The target is a DUF2093 domain-containing protein from Phenylobacterium sp. Its binding site combines a largely hydrophobic helical face with neighbouring loops that offer aromatic rings, charges and exposed backbone. The binder is a nanobody, numbered sequentially along its chain rather than by an antibody scheme.

Target sequence: MDASNKTGGPDLAVIHYGDGDFTVVRPGRFVLCAVSGVKIPLEALRYWSAVQQEAYAGPSEALTRWRGLNP

Starting nanobody: EVQLVESGGGLVQPGGSLTLSCAASGFTFSRYIMAWYRQAPGKKRELVAGIDGFGETTYMDSVKGRFTISRDNAKNSVYLQMNSLRAEDTAVYYCAAVLFNSAPPLDYWGQGTLVTVSS

Folding the sequences together gives this model.
Amino acid sequence: MDASNKTGGPDLAVIHYGDGDFTVVRPGRFVLCAVSGVKIPLEALRYWSAVQQEAYAGPSEALTRWRGLNP
Amino acid sequence: EVQLVESGGGLVQPGGSLTLSCAASGFTFSRYIMAWYRQAPGKKRELVAGIDGFGETTYMDSVKGRFTISRDNAKNSVYLQMNSLRAEDTAVYYCAAVLFNSAPPLDYWGQGTLVTVSS
């Protein structure tokens, strides 16, 4: 079972966000949504900006951020 | 070539209903967030509703419970069911497709369909 989470490394991953994919720079369990601050498990990471190097939790956050950057 | 073609706009009385449709072609439909935006005269364009390829939706607060976005990936189509329409819903409604994970993000827009809610 995952009883060893106290002994694991940092939970926050460091990701390089690319064009159409991403690369794990430092292993971790999640990244933070740039809009809402919620944890995004890496297996659920679907939306990001390569330009801003940030991730989004879902379509609401992605569309909100995109509109904020396109005045 | 990418095309987004809206239909279903028109004149309707307050409290009425309309269904907007958007037929898409020329791109991999399931990879894009599909959205409806609207713009009233003198106002900034605003997000009304969005739906991703997995079916997750978002709505602006003022339309929650009244509008429903859906998509049919087999028909490359997205729909906006608008119920309980109010005068403030009067606007040109645009279908949009957005791909965030590209660099830069790709977006495509339809020409818009006018919805007028008036007595």

All structures and binding effects here are computed estimates that experiments would have to confirm.

At the start, the nanobody's I33 lies against target Y47, P59 and L63. In CDR2, D52 and T58 hydrogen-bond to target Y47 and S60, respectively. In CDR3, F100 rests on the target helix and N101 bonds to loop backbone. Framework residues Y37, L47 and W109 also cover the helix. Each step introduces two mutations into the template, meaning the best design so far.

Step 1 tries E56R+F100Y, and predicted binding is weaker than for the starting design. In the template, E56 lies against target P59, and F100 against target A62, L63 and W66. The variant cannot be placed reliably, so its contacts are unknown. A hydroxyl may suit that nonpolar patch poorly, but the charge reversal could equally be responsible.

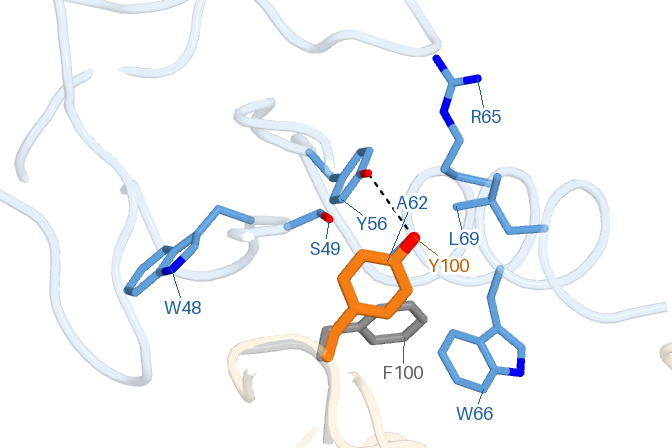
F100Y is shown with the old side chain gray, the new one orange, and target residues including W48, Y56, A62 and W66 blue. Here and below, any dashes link polar atoms that lie close in one sampled model; the text goes by what most predictions agree on, which may be fewer bonds.

Step 2 tries S102V+P105V, and predicted affinity is much higher. Binder P105 only grazes target W66, whereas V105 packs against it. V102 stays peripheral, brushing target G20 and A50 as well as the D19 that serine reaches. Nearby, binder N101 gains a backbone-to-backbone hydrogen bond with target W48. Valine is nonpolar and favors extended backbone, so the pair may both cover the tryptophan and align CDR3 better. This variant becomes the template.

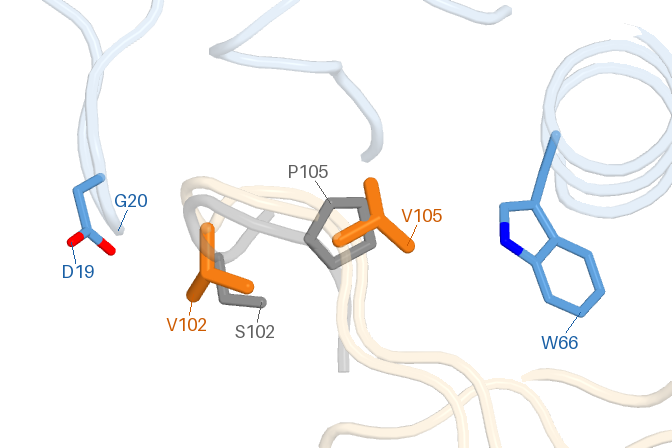
S102V+P105V is shown with target D19, G20 and W66.

Step 3, F100P+P104A, is predicted to impair binding severely. Template F100 covers target A62, L63 and W66, while P104 hardly reaches target V51. No dependable pose emerges for the variant. Proline at 100 removes the aromatic ring and constrains the backbone beside N101, making it the likelier cause, though losing P104 could also loosen the loop.

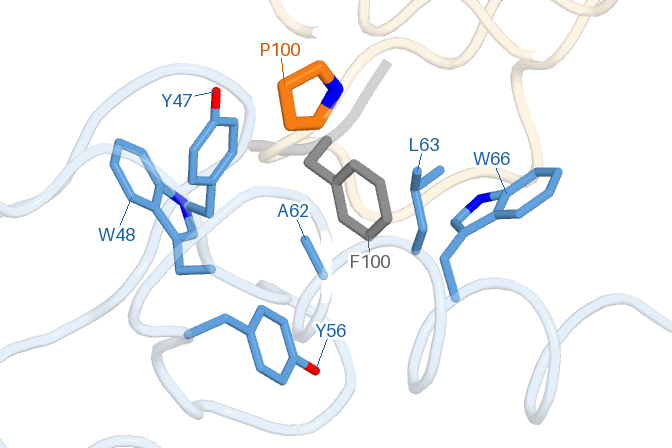
F100P appears among target Y47, W48, A62, L63 and W66.

Step 4 introduces T58V+V98T, and predicted binding is essentially unchanged. Binder V58 still touches target S60 but lacks threonine's hydrogen bond. Binder T98 trades packing against target L63 and W66 for a hydrogen bond to R67. That arginine also gains a hydrogen bond with binder Y37 and a salt bridge with binder D107, which now bonds to target W66 too. Gains and losses seem to cancel, perhaps because polar groups must shed water to pair up. Neither mutation is kept.

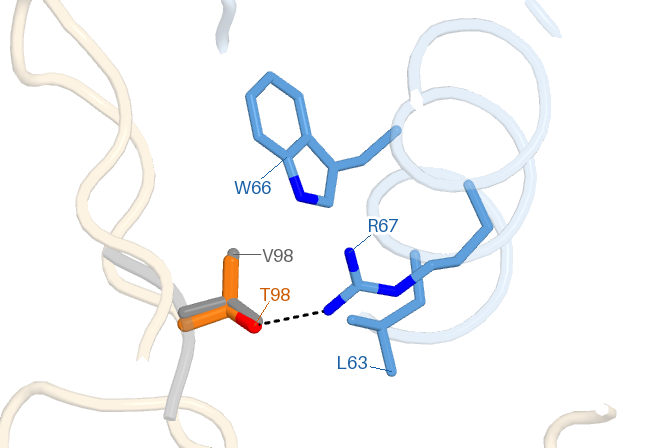
V98T is drawn beside target L63, W66 and R67.

With step 5, N101G+V102Y, predicted affinity is far lower. Template N101 packs against target W48 and uses its side-chain amide to bond to the backbone of target R46 and W48. Glycine retains only the main-chain bonds to target G20 and W48. Binder Y102 makes fuller contact with target D19 and G20 than valine does, yet this apparently cannot replace the asparagine side chain.

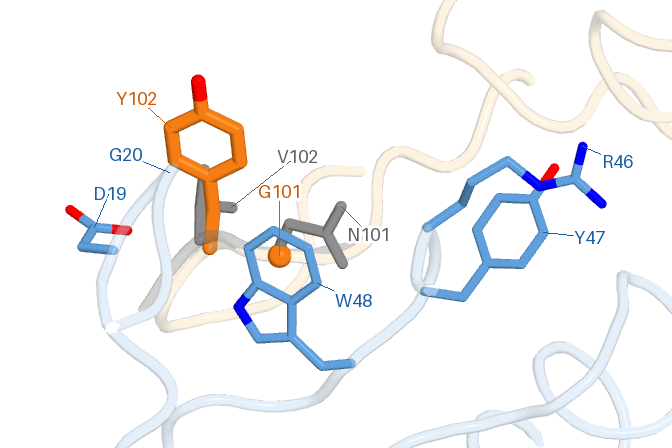
N101G+V102Y is shown with target D19, G20, R46, Y47 and W48.

Step 6, N101I+D107Y, is far inferior by the score. The template has N101 bonded into the target loops and D107 against target W66; the variant has no trustworthy pose. Isoleucine's side chain cannot form hydrogen bonds, so the result fits a need for the amide, although the bulky tyrosine may contribute.

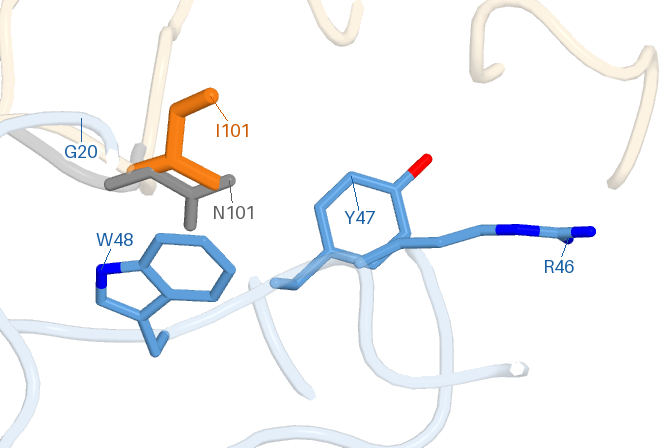
N101I appears beside target G20, R46, Y47 and W48.

Step 7 tries G50I+E56R, and predicted binding is weaker. Where binder G50 scarcely meets target L63, isoleucine packs against P59, S60 and L63. Binder R56 exchanges contact with target P59 for a hydrogen bond to the backbone of A57. Binder Y37 and D107 gain polar links to target R67, and F100 reaches target W48. However, binder L47 loses target L63, T58 its bond to target S60, and V98 its contact with target W66. The added bulk may shift the nanobody along the helix, buying new contacts at the expense of established ones.

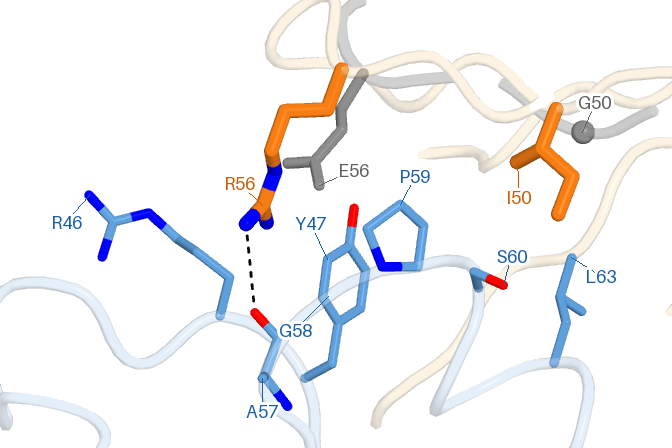
G50I+E56R is drawn with target residues including A57, P59, S60 and L63.

Step 8 introduces E56Y+V102R, and predicted affinity is much lower. The binder's new tyrosine lies against target P59, as glutamate does. Binder R102 turns a glancing contact into packing and a salt bridge with target D19. These contacts do not explain the loss, but they show that an added salt bridge need not mean a better design.

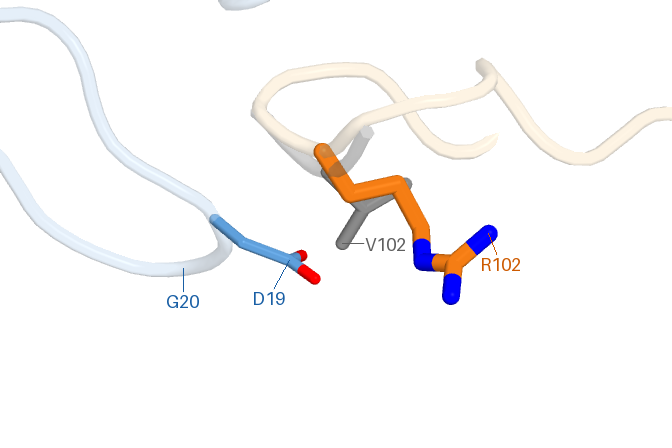
V102R is shown next to target D19 and G20.

Step 9, D52M+E56D, is predicted to impair binding greatly. Template D52 hydrogen-bonds to target Y47 and packs against Y47 and P59, with binder E56 also on that proline. The variant's placement is uncertain. Methionine is a poor substitute for a carboxylate as a hydrogen-bond acceptor, and the shorter aspartate at 56 may reach less well.

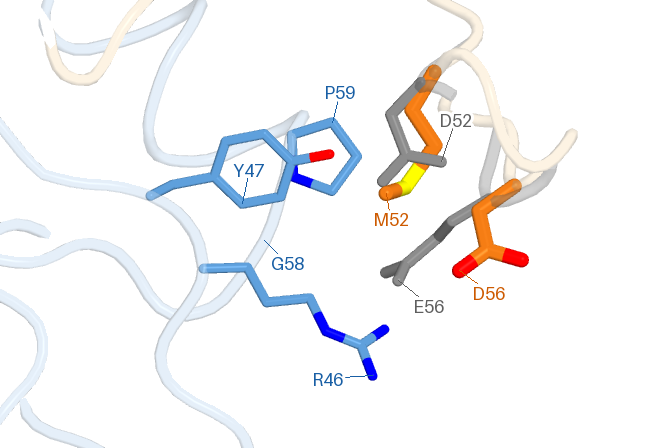
D52M+E56D appears with target R46, Y47, G58 and P59.

For step 10, I33L+D52R, predicted binding is far weaker. Binder I33 and D52 share target Y47 and P59 in the template, and I33 also meets target L63. With no reliable model of the new complex, the cause is conjecture: leucine branches differently, while arginine would bring a long, positive side chain near target R46.

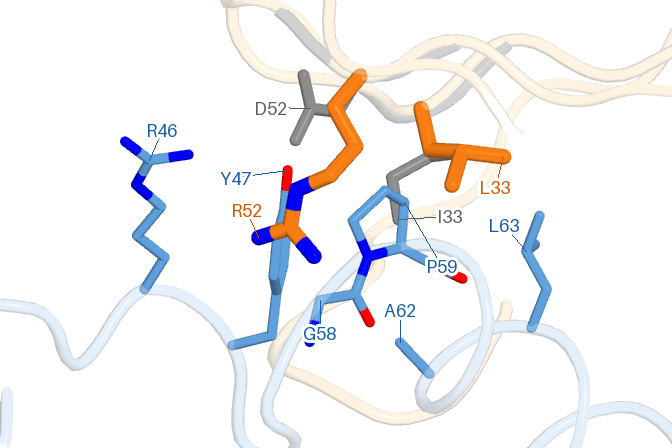
I33L+D52R is laid onto the template's pose, beside target R46, Y47, P59 and L63.

Step 11 tries D52Y+N101V, which is greatly inferior by the score. It replaces both the carboxylate that bonds to target Y47 and the amide that bonds to the backbone of target R46 and W48. No convincing pose results. Both sites plausibly need compact polar groups, though their separate costs cannot be read here.

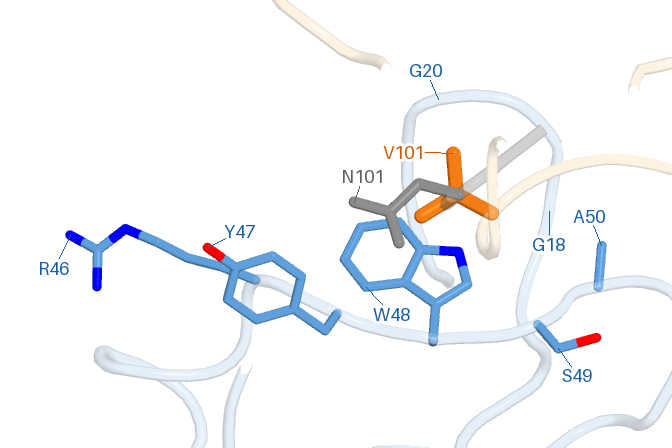
N101V is drawn among target loop residues including G20, R46, Y47 and W48.

With step 12, F54L+F100D, predicted affinity is much lower. Template F54 lies against target R46, and F100 against the helix. The variant's contacts cannot be assigned with confidence. Leucine lacks the flat ring that suits an arginine neighbour, and aspartate would probably pay heavily to bury its charge beside target A62, L63 and W66.

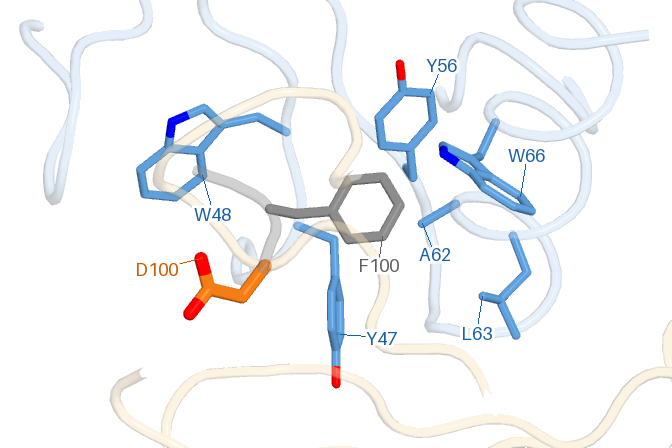
F100D is shown among target Y47, Y56, A62, L63 and W66.

Step 13 introduces F54D+D107K, and predicted binding is much weaker. Binder D54 replaces ring packing on target R46 with a salt bridge, and binder D52 gains one to the same arginine. K107 touches target W66, as aspartate does, but binder Y37 loses target R67 and F100 loses target L63. Charge pairing may be a poor exchange for covering R46 with a ring, and lysine may be repelled by target R67.

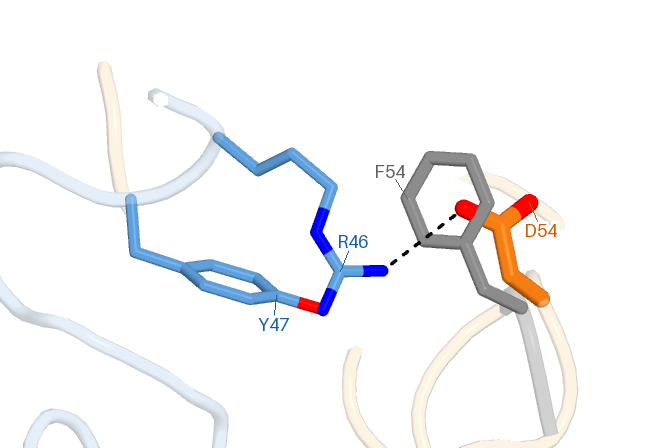
F54D appears beside target R46 and Y47.

Step 14, D52N+A103Y, is predicted to impair binding sharply. Template A103 lightly brushes target D19, A50 and V51, while D52 bonds to target Y47. The variant settles into no dependable pose. Asparagine preserves aspartate's size and can still hydrogen-bond, so the charge itself may matter, or tyrosine may simply be too large at 103.

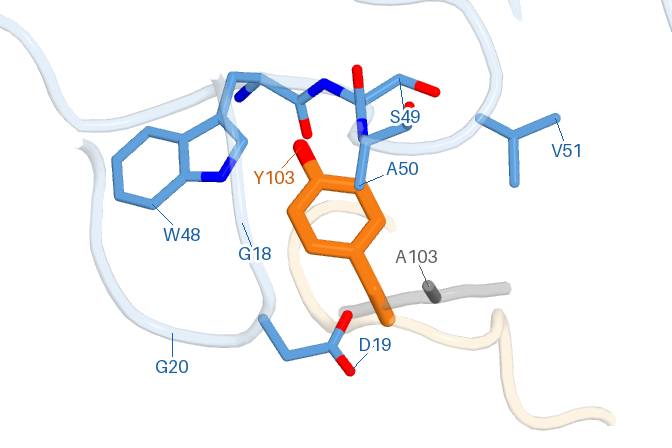
A103Y is drawn with target residues including D19, G20, A50 and V51.

Step 15 tries D52I+V98L, and predicted affinity is far lower. In the template, V98 fits against target L63 and W66, and D52 against target Y47 and P59. The new arrangement is uncertain. Leucine could crowd the helix, but every pair that replaces D52 has lost a reliable pose, which points to the aspartate.

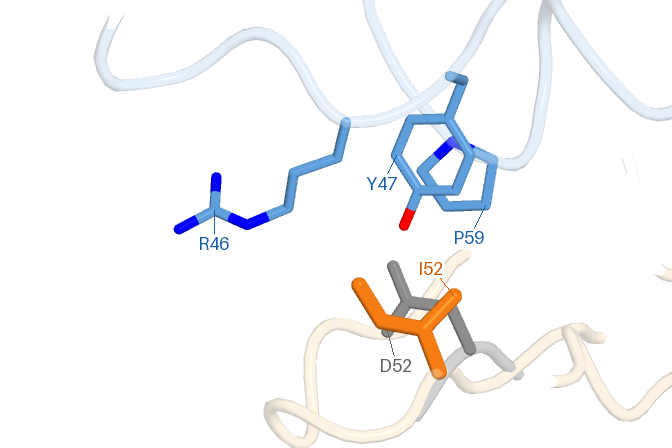
D52I is shown with target R46, Y47 and P59.

Step 16, I33E+P104H, is far inferior by the score. Template I33 nestles among target Y47, P59 and L63, whereas P104 only skims target V51. Again the variant cannot be positioned with confidence. A charge in that hydrophobic cluster is the simplest explanation, though histidine might also change the shape of CDR3.

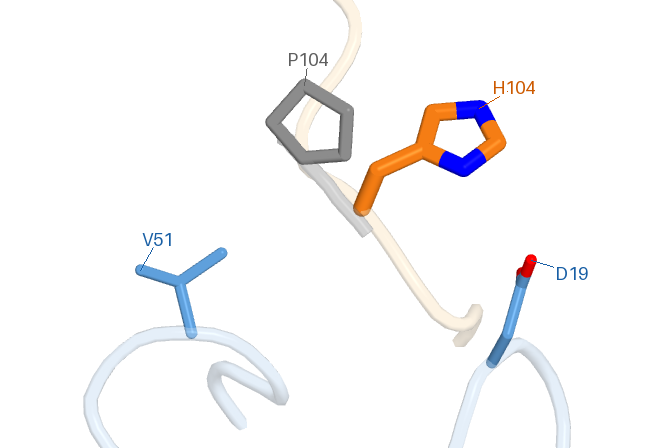
P104H is overlaid on the template's pose, near target D19 and V51.

Step 17 introduces F54Y+D107G, and predicted binding is stronger. Binder Y54 keeps an aromatic ring against target R46, while G107 retains only a trace of aspartate's contact with target W66. Elsewhere, binder D52 gains a salt bridge with target R46, A35 meets target L63, and V105 meets target S49, although F100 leaves target L63 and W66. Keeping the ring while removing a side chain at 107 may let the interface settle differently, but neither mutation can be credited alone. Both are kept.

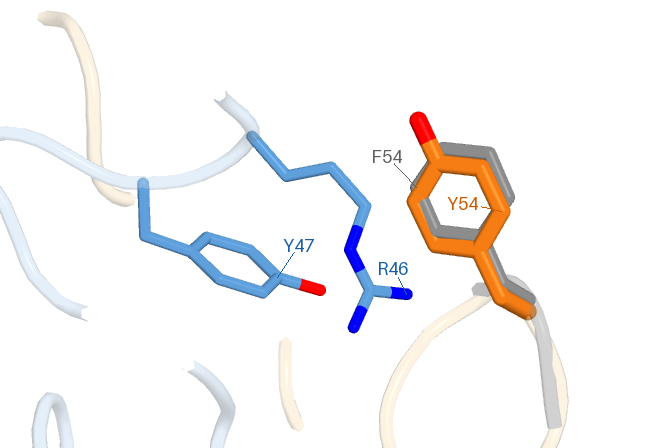
F54Y appears beside target R46 and Y47.

The best design overall carries F54Y+S102V+P105V+D107G. Its predicted binding is much stronger than that of the starting nanobody, and its interface is modelled with confidence.

Final nanobody: EVQLVESGGGLVQPGGSLTLSCAASGFTFSRYIMAWYRQAPGKKRELVAGIDGYGETTYMDSVKGRFTISRDNAKNSVYLQMNSLRAEDTAVYYCAAVLFNVAPVLGYWGQGTLVTVSS

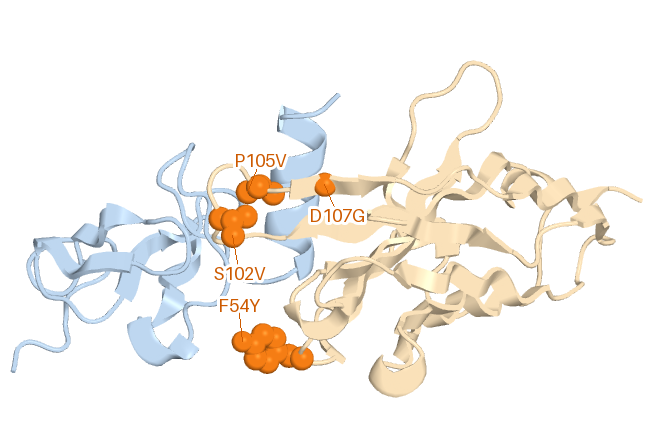
The whole final complex shows the target in pale blue and the binder in pale orange, with side chains that differ from the start as orange spheres.

Because mutations always come in pairs, the preferences of single positions remain inferences. Along the target helix, the predictions favor nonpolar and aromatic cover: binder I33, A35, L47 and V98 around target L63, and binder Y37 and W109 against target W66 and R67. They also favor phenylalanine at binder position 100, which ends up against target Y47, Y56 and A62.

At the target loops, they favor compact, precisely placed polar groups. Binder D52 engages target Y47 and R46, while binder N101 bonds to the backbone of target G20, R46 and W48. Target R46 is further served by an aromatic ring at binder position 54 and, in the final model, a salt bridge from E56. In CDR3, valines at 102 and 105 are favored together, as is glycine at 107 alongside Y54.

The predictions argue against replacing binder D52, E56 or N101, putting charge at 33 or 100, or giving up the ring at 54. Extra bulk and new salt bridges are best judged by whether the existing packing and hydrogen bonds survive them, and even then they promise no gain.